# Fitting a nanobody to a Propionicimonas phosphatase

How does a binder grip a surface where charged side chains, greasy ones and exposed backbone lie side by side? Covering nonpolar groups is generally favorable, but a polar group that loses its water needs a new partner. That is the problem facing a nanobody (VHH) at this site on a protein-tyrosine phosphatase from Propionicimonas. All structures and outcomes here are computed, and none has been checked by experiment.

Target sequence: MKTKPLVLVVCTGNVCRSPVAEYLFRAELPDLPIEFASAGTDAMPDQEIDPKMAALLSRRGIDSSDFRSRWLTGAMPLSADLILTAASTHRATVTRISPPLLHRTLTLKQLARYAPEILTERPPSDFGSRIDWIVRSLPRARSRSIRDGSDSIEDPIGKSQRTYESVFTEVERAVMAISELLRTR

Starting nanobody, the first lead: QVQLVESGGGLVQAGGSLRLSCAASGFTFSDNQMRWYRQAPGKEREWVAAINTDVGNTYYADSVKGRFTISRDNAKNTVYLQMNSLKPEDTAVYYCNVAKQSLTEPSKYYWGQGTQVTVSA

Modelled complex:
Amino acid sequence: MKTKPLVLVVCTGNVCRSPVAEYLFRAELPDLPIEFASAGTDAMPDQEIDPKMAALLSRRGIDSSDFRSRWLTGAMPLSADLILTAASTHRATVTRISPPLLHRTLTLKQLARYAPEILTERPPSDFGSRIDWIVRSLPRARSRSIRDGSDSIEDPIGKSQRTYESVFTEVERAVMAISELLRTR
Amino acid sequence: QVQLVESGGGLVQAGGSLRLSCAASGFTFSDNQMRWYRQAPGKEREWVAAINTDVGNTYYADSVKGRFTISRDNAKNTVYLQMNSLKPEDTAVYYCNVAKQSLTEPSKYYWGQGTQVTVSA
């Protein structure tokens, strides 16, 4: 029996974008009854977080040494209450697994952009209902939100330290906006 | 109960080829990444290759890239390792492996009994 809502973050390799988001969510929301996990659409099994990303997490006081990468299975998105992706291509992959997942699958940047509009209405006081309320609010928030750039976060693998830092900052900014949405009373 | 049975090992001269098979049962084969490992005498077991659930997504250790090819047949619940241009250092017991992942609990690892590959100079 599942007792907590599950938020699943998806990227390609599950070594940069999605595990950074997973760990930032956990650090930001340690006392909420929400599970966070991540997986990759094309992951090597049992890899640690990329060393550059691990160093950036460490500068935030976050120890990621226990993380091991996961490949995304067909069952994983079905078990998640909310699916957040690094890029639009990952969203397409998740939706191809089962088309009904579309209603609870969006990019990190999309949900971060929608968060202020969702919060124009009062969130439920019961955290057990919080994810469902967010999901039900997405059509209204989408219709009222203005896109101001790409909804995808770049894959930093094989690129410069500056790119890693930029990607980390994008993930962190999205996580902070979404965390406010998850914890606001 | 998870069962993995390797076959196709044997003795071969350097430069030769072998194809290993691993028959799997007791789990939903098509939902799981499959892996090959090997253990040479006096050495620790080492990863060789992996294949994800999708055709074409394969991974290899540097020591075997370009020589070994992993493949799967989901209708037969079987994973294969095609080994070409074999070298004496490829001599090892080869093991089939599956890890059953969980988003909330530690993964569980299952191993076959292994098949011996011996490459003579």

Numbering runs sequentially along each chain, without an antibody numbering scheme. Replacements are always in the binder.

## p.Tyr109Pro

What does proline do at position 109 in CDR3? The modelled interface deteriorates. Tyrosine rests against the target's Asp46 and hydrogen-bonds to it, whereas proline makes no lasting contact. Proline also constrains the backbone, which may disturb the loop. The starting design remains the current lead.

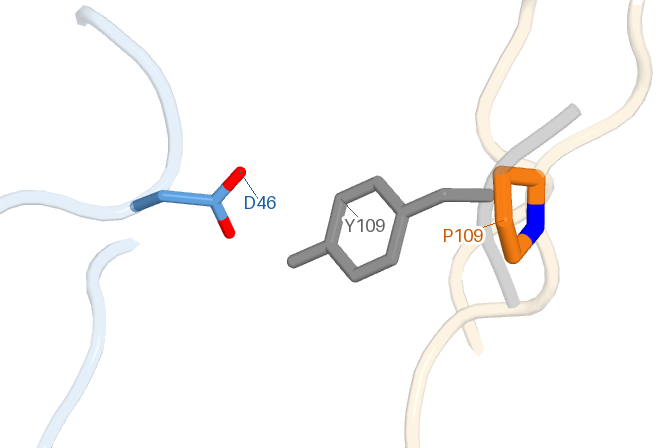
p.Tyr109Pro near the target's Asp46, with the old side chain gray, the new one orange and target residues blue. Throughout, dashed lines are the polar contacts of just the one model drawn; some don't hold up in repeat predictions, and the text doesn't count them.

## p.Tyr109Asp

How does aspartate fare in the same place? The ranking hardly moves, and tyrosine stays. Aspartate also loses touch with the target's Asp46, so that loss alone seems insufficient to explain the proline result.

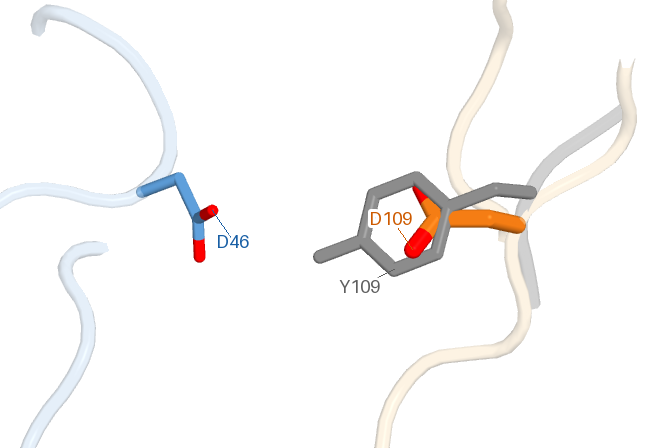
p.Tyr109Asp with the target's Asp46.

## p.Tyr109Met

And methionine? Predicted affinity is about the same. This flexible side chain only grazes the target's Asp46, again suggesting that tyrosine's hydrogen bond is dispensable. The current lead stands.

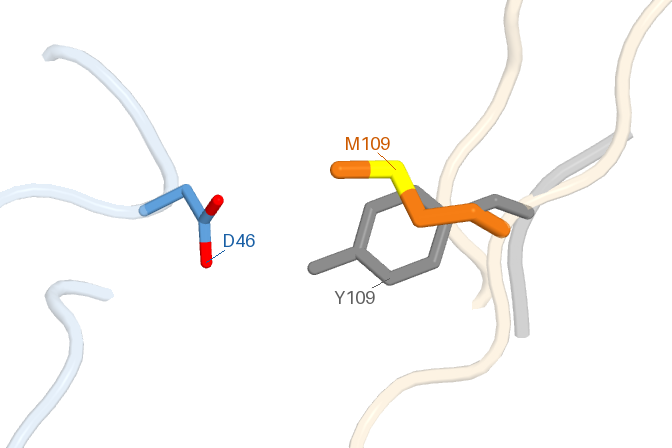
p.Tyr109Met with the target's Asp46.

## p.Tyr59Leu

What follows when leucine replaces Tyr59 in CDR2? The design ranks higher and becomes the current lead. Tyrosine hydrogen-bonds to the target's Asp42, including its backbone, and lies against Met44. Leucine instead nestles against Asp42 and Trp71, and the binder shifts position.

The binder's Gln33 leaves the target's Pro45, reaching Thr73 and bonding to the Trp71 backbone, while the binder's Tyr37 bonds to the target's Asp46. The binder's Asn57 and Gln101 release the target's Asp42 and Arg70, respectively. Nonpolar contact with the tryptophan may help, though the whole rearrangement could contribute.

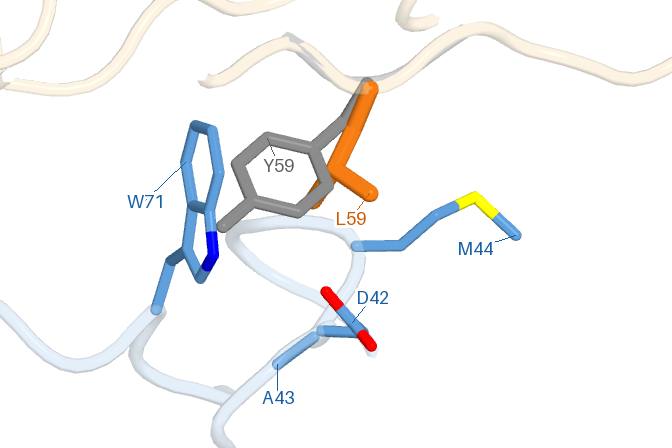
p.Tyr59Leu with the target's Asp42, Met44 and Trp71, the old binder overlaid on the new pose.

## p.Gln33Val and p.Arg35Ser

What comes of shortening both of these CDR1 side chains? The pair brings a predicted gain and is carried forward. Valine keeps glutamine's contact with the target's Trp71, but gives up the backbone hydrogen bond and Thr73. Serine only brushes the target's Pro45, where arginine packs and also forms a salt bridge with Asp46.

Meanwhile, the binder's Gln101 settles against the target's Arg70 and Met76 and bonds to the Trp71 backbone. The binder's Tyr37, Trp47 and Leu103 lose their links to the target's Asp46, Pro45 and Arg70, respectively. Smaller residues may let CDR3 seat better, but neither replacement can be credited alone.

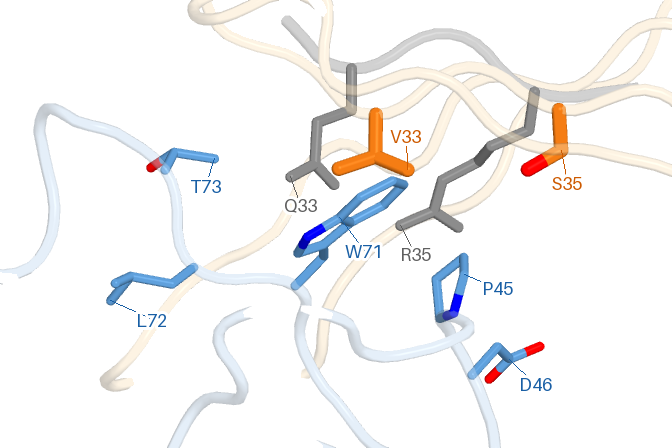
p.Gln33Val and p.Arg35Ser with the target's Pro45, Asp46, Trp71 and Thr73.

## p.Ser35Ala

What if position 35 loses its hydroxyl? The ranking holds level, and serine stays. Its faint contact with the target's Pro45 disappears, while the binder's Ala99 meets that proline and the binder's Asp31 bonds to the backbone of the target's Gly74 and Ala75. The hydroxyl appears to matter little.

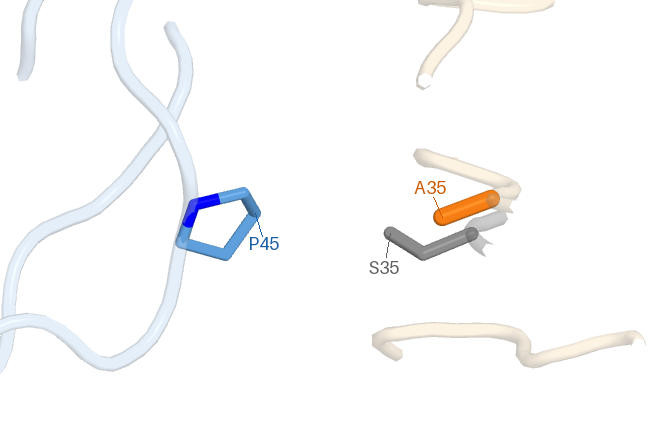
p.Ser35Ala with the target's Pro45.

## p.Leu103Glu

How does glutamate do at position 103 in CDR3? It brings a large predicted loss and is dropped. Leucine sits against a nonpolar patch formed by the target's strand residues Leu6, Leu8 and Ala37 and helical Met76. With glutamate, the binder cannot be placed reliably, so its contacts are uncertain. Burying a charge on that patch is probably costly.

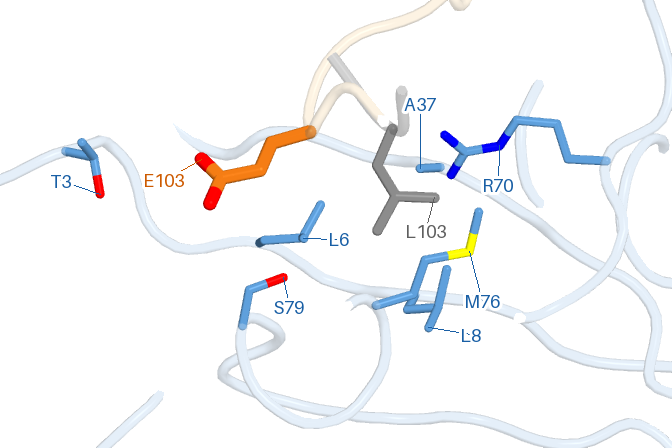
p.Leu103Glu with the target's Leu6, Leu8, Ala37 and Met76.

## p.Leu59Met

What about methionine at position 59? The modelled interface is essentially as good as before. Methionine retains leucine's contacts with the target's Asp42, Ala43 and Trp71 and adds Met44, while the binder's Ala50 slips off Trp71. Either nonpolar chain seems to fit, and leucine is retained.

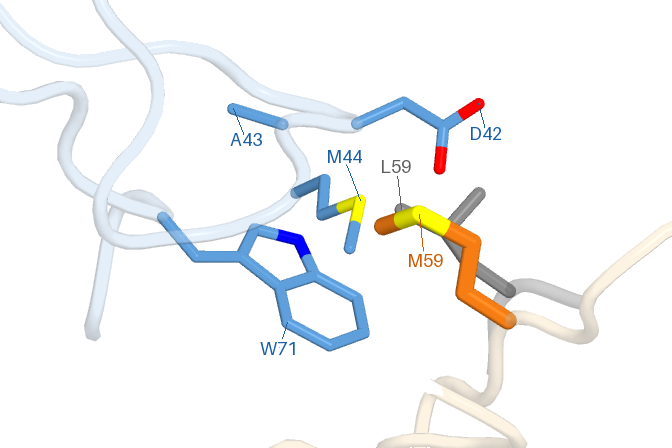
p.Leu59Met with the target's Asp42, Ala43, Met44 and Trp71.

## p.Leu59Tyr and p.Leu103Phe

What happens with aromatic rings at both 59 and 103? The design ranks far lower, leaving the current lead in place. Tyrosine trades the target's Asp42, Ala43 and Trp71 for Met44. Phenylalanine covers the same patch as leucine and adds the target's Arg70, and the binder's Asp31 bonds to the target's Thr73 and Gly74 backbone.

Restoring tyrosine undoes an earlier favorable replacement, so it plausibly contributes. The effect of phenylalanine cannot be separated out.

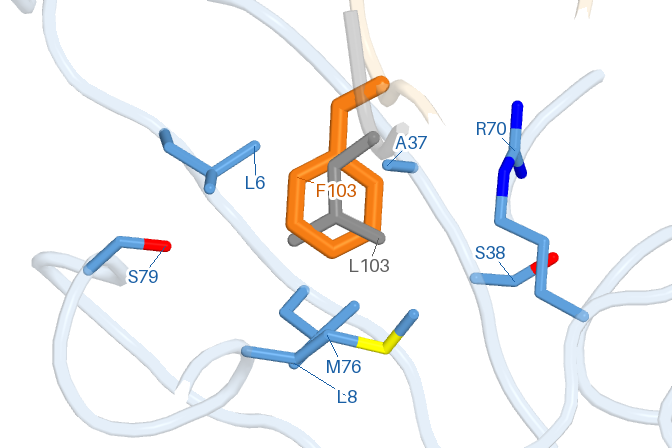
p.Leu103Phe with the target's Leu6, Leu8, Ala37, Arg70 and Met76.

## p.Val33Tyr and p.Asp54Gln

How do tyrosine in CDR1 and glutamine in CDR2 fare together? Predicted affinity is much lower, and neither is kept. Tyrosine adds the target's Pro45 to valine's Trp71 contact, and the binder's Gln101 also leans on Trp71. Glutamine, however, loses aspartate's hydrogen bond to the backbone of the target's Gly74. Crowding at 33, the missing bond, or both could be responsible.

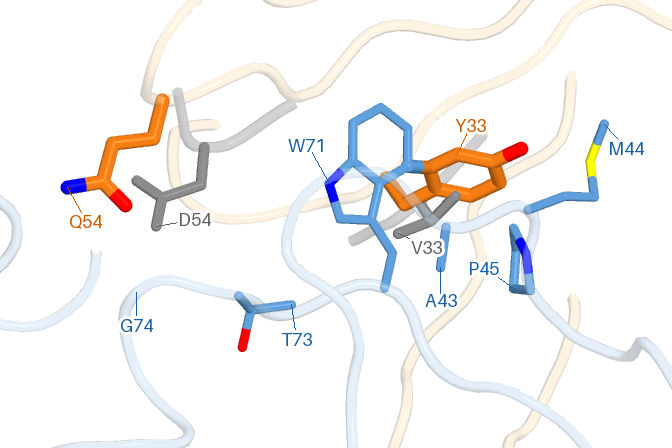
p.Val33Tyr and p.Asp54Gln with the target's Pro45, Trp71 and Gly74.

## p.Ile51Leu and p.Asp54Ile

What do leucine at 51 and isoleucine at 54 do in CDR2? The modelled interface deteriorates, so the pair is set aside. Position 51 skims the target's Trp71 either way. Isoleucine cannot supply aspartate's bond to the target's Gly74 backbone, although the binder's Asp31 gains one to the target's Thr73. Both designs lacking Asp54 rank lower, which hints at its value, but each carries another replacement.

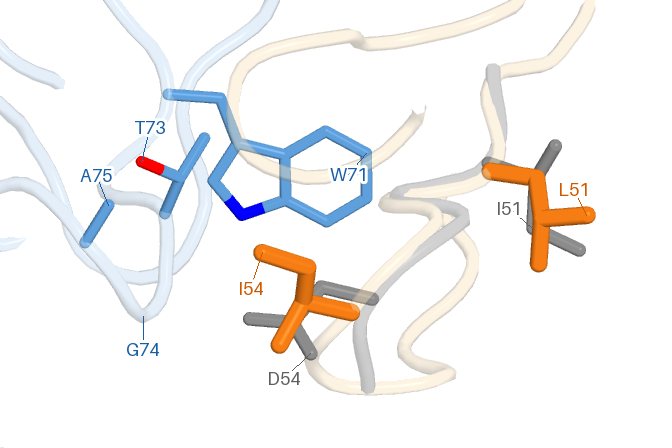
p.Ile51Leu and p.Asp54Ile with the target's Trp71 and Gly74.

## p.Gln101Ile

What is the effect of isoleucine at position 101 in CDR3? The step gives a predicted loss, and glutamine stays. Both residues lie against the target's Arg70 and Met76, but only glutamine hydrogen-bonds to the Trp71 backbone. That backbone probably needs a polar partner, which a hydrocarbon side chain cannot provide.

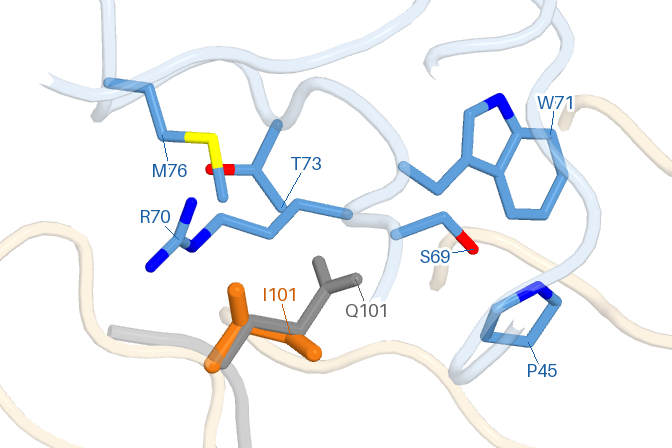
p.Gln101Ile with the target's Arg70, Trp71 and Met76.

## p.Leu103Ile

How does leucine's isomer perform at 103? It ranks lower and is not adopted. Isoleucine still touches the target's Leu6, Ala37 and Met76 but misses Leu8. Branching closer to the backbone may shorten its reach, suggesting that this patch is sensitive to shape as well as polarity.

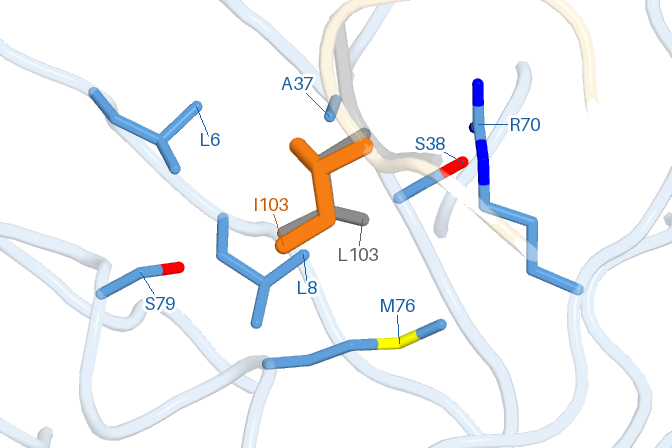
p.Leu103Ile with the target's Leu6, Leu8, Ala37 and Met76.

## p.Asn57Asp

What does a negative charge do at position 57 in CDR2? Predicted affinity is little changed, so asparagine remains. Aspartate rests against the target's Trp71, which asparagine only grazes, but the closer contact brings no evident benefit.

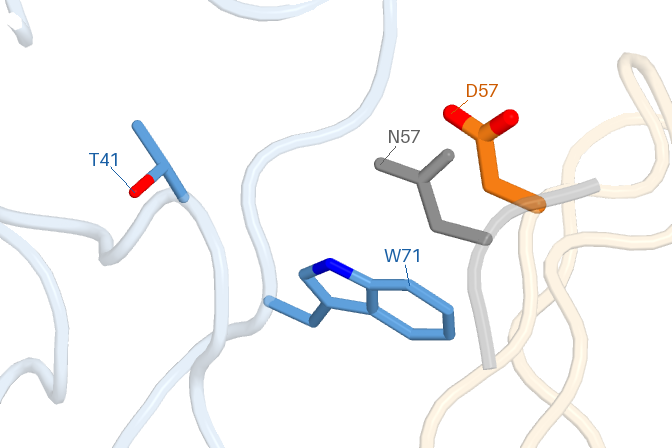
p.Asn57Asp with the target's Thr41 and Trp71.

## p.Asn52Arg

How does arginine fare at position 52 in CDR2? The modelled interface improves, making this the current lead. Like asparagine, arginine lies against the target's Trp71 and hydrogen-bonds to the Leu72 backbone, and it also reaches Thr73. No salt bridge appears, so the benefit may come from the nonpolar stretch of its side chain covering this loop.

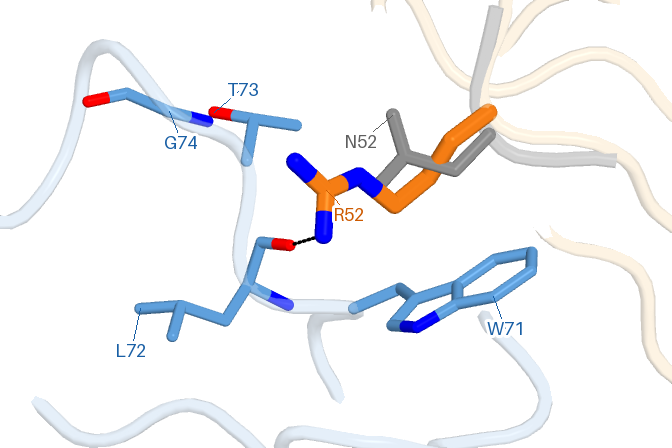
p.Asn52Arg with the target's Trp71, Leu72 and Thr73.

## p.Tyr109Phe

What if Tyr109 loses just its hydroxyl? Predicted affinity is lower, and tyrosine is kept. Both rings sit against the target's Asp46, with no hydrogen bond in either case. Elsewhere, the binder's Asn57 and Thr104 lose contact with the target's Trp71 and Glu35, respectively. Since aspartate and methionine are tolerated here in the starting design, the local contacts do not explain this result.

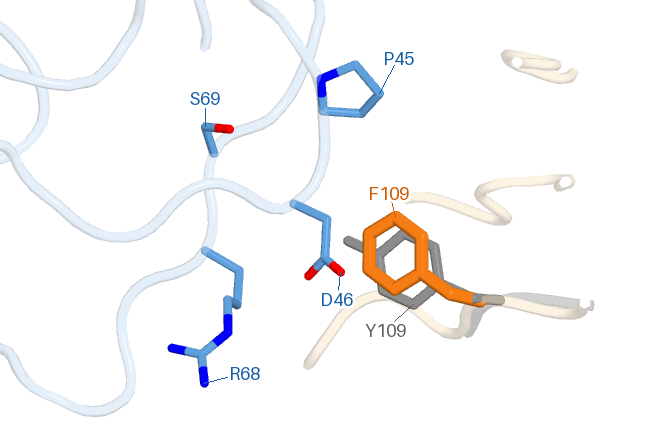
p.Tyr109Phe with the target's Pro45 and Asp46.

## p.Arg52Leu

And leucine at position 52? The two designs rank about equally, and arginine stays. Leucine keeps the target's Trp71 but gives up Thr73 and the Leu72 backbone bond. Neither those contacts nor the charge seems essential, and nonpolar cover for the tryptophan may be what arginine and leucine share.

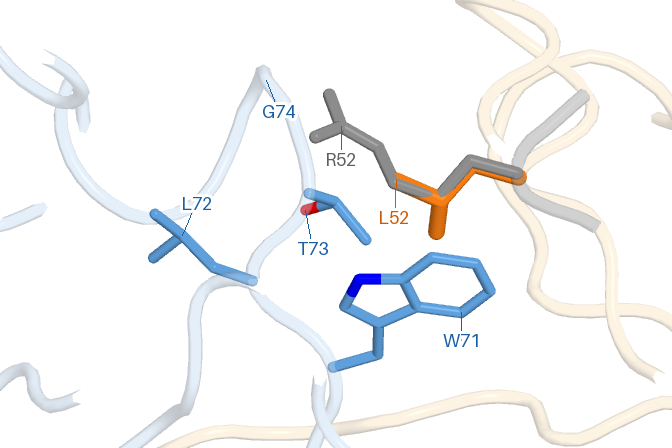
p.Arg52Leu with the target's Trp71, Leu72 and Thr73.

## The resulting design

Which design ranks highest overall? It combines p.Gln33Val, p.Arg35Ser, p.Asn52Arg and p.Tyr59Leu. It ranks far above the start, and its interface is predicted with confidence.

Final nanobody: QVQLVESGGGLVQAGGSLRLSCAASGFTFSDNVMSWYRQAPGKEREWVAAIRTDVGNTLYADSVKGRFTISRDNAKNTVYLQMNSLKPEDTAVYYCNVAKQSLTEPSKYYWGQGTQVTVSA

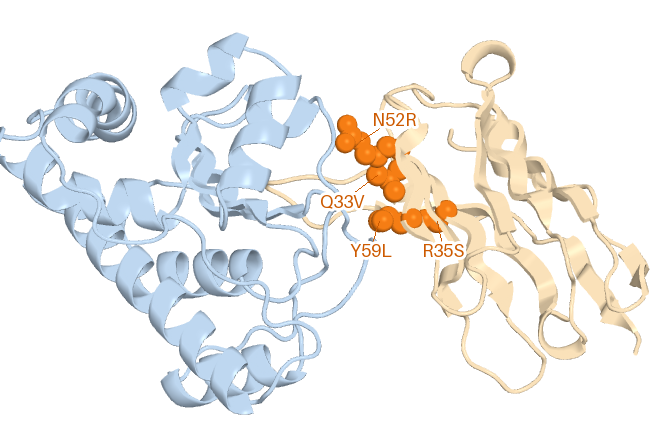
The whole final complex, with the target pale blue, the binder pale orange and side chains that differ from the start as orange spheres.

## What does this target want from a binder?

The predictions favor close cover of the target's Trp71, supplied by the binder's Val33, Ala50, Arg52, Asn57 and Leu59. Leucine or methionine suits position 59, and arginine or leucine suits 52. Valine at 33 is favored alongside a small residue at 35, either serine or alanine.

They also favor leucine at binder position 103, on the target's Leu6, Leu8, Ala37 and Met76. Polar partners belong along the target's loop backbone: the binder's Gln101 for Trp71 and, less certainly, the binder's Asp54 for Gly74. The starting salt bridge to the target's Asp46 appears dispensable.

The predictions argue against a charge on the nonpolar patch, as with glutamate at binder position 103, and against isoleucine at 101 or 103, tyrosine at 59, and proline or phenylalanine at 109. Extra contacts alone do not ensure a predicted gain.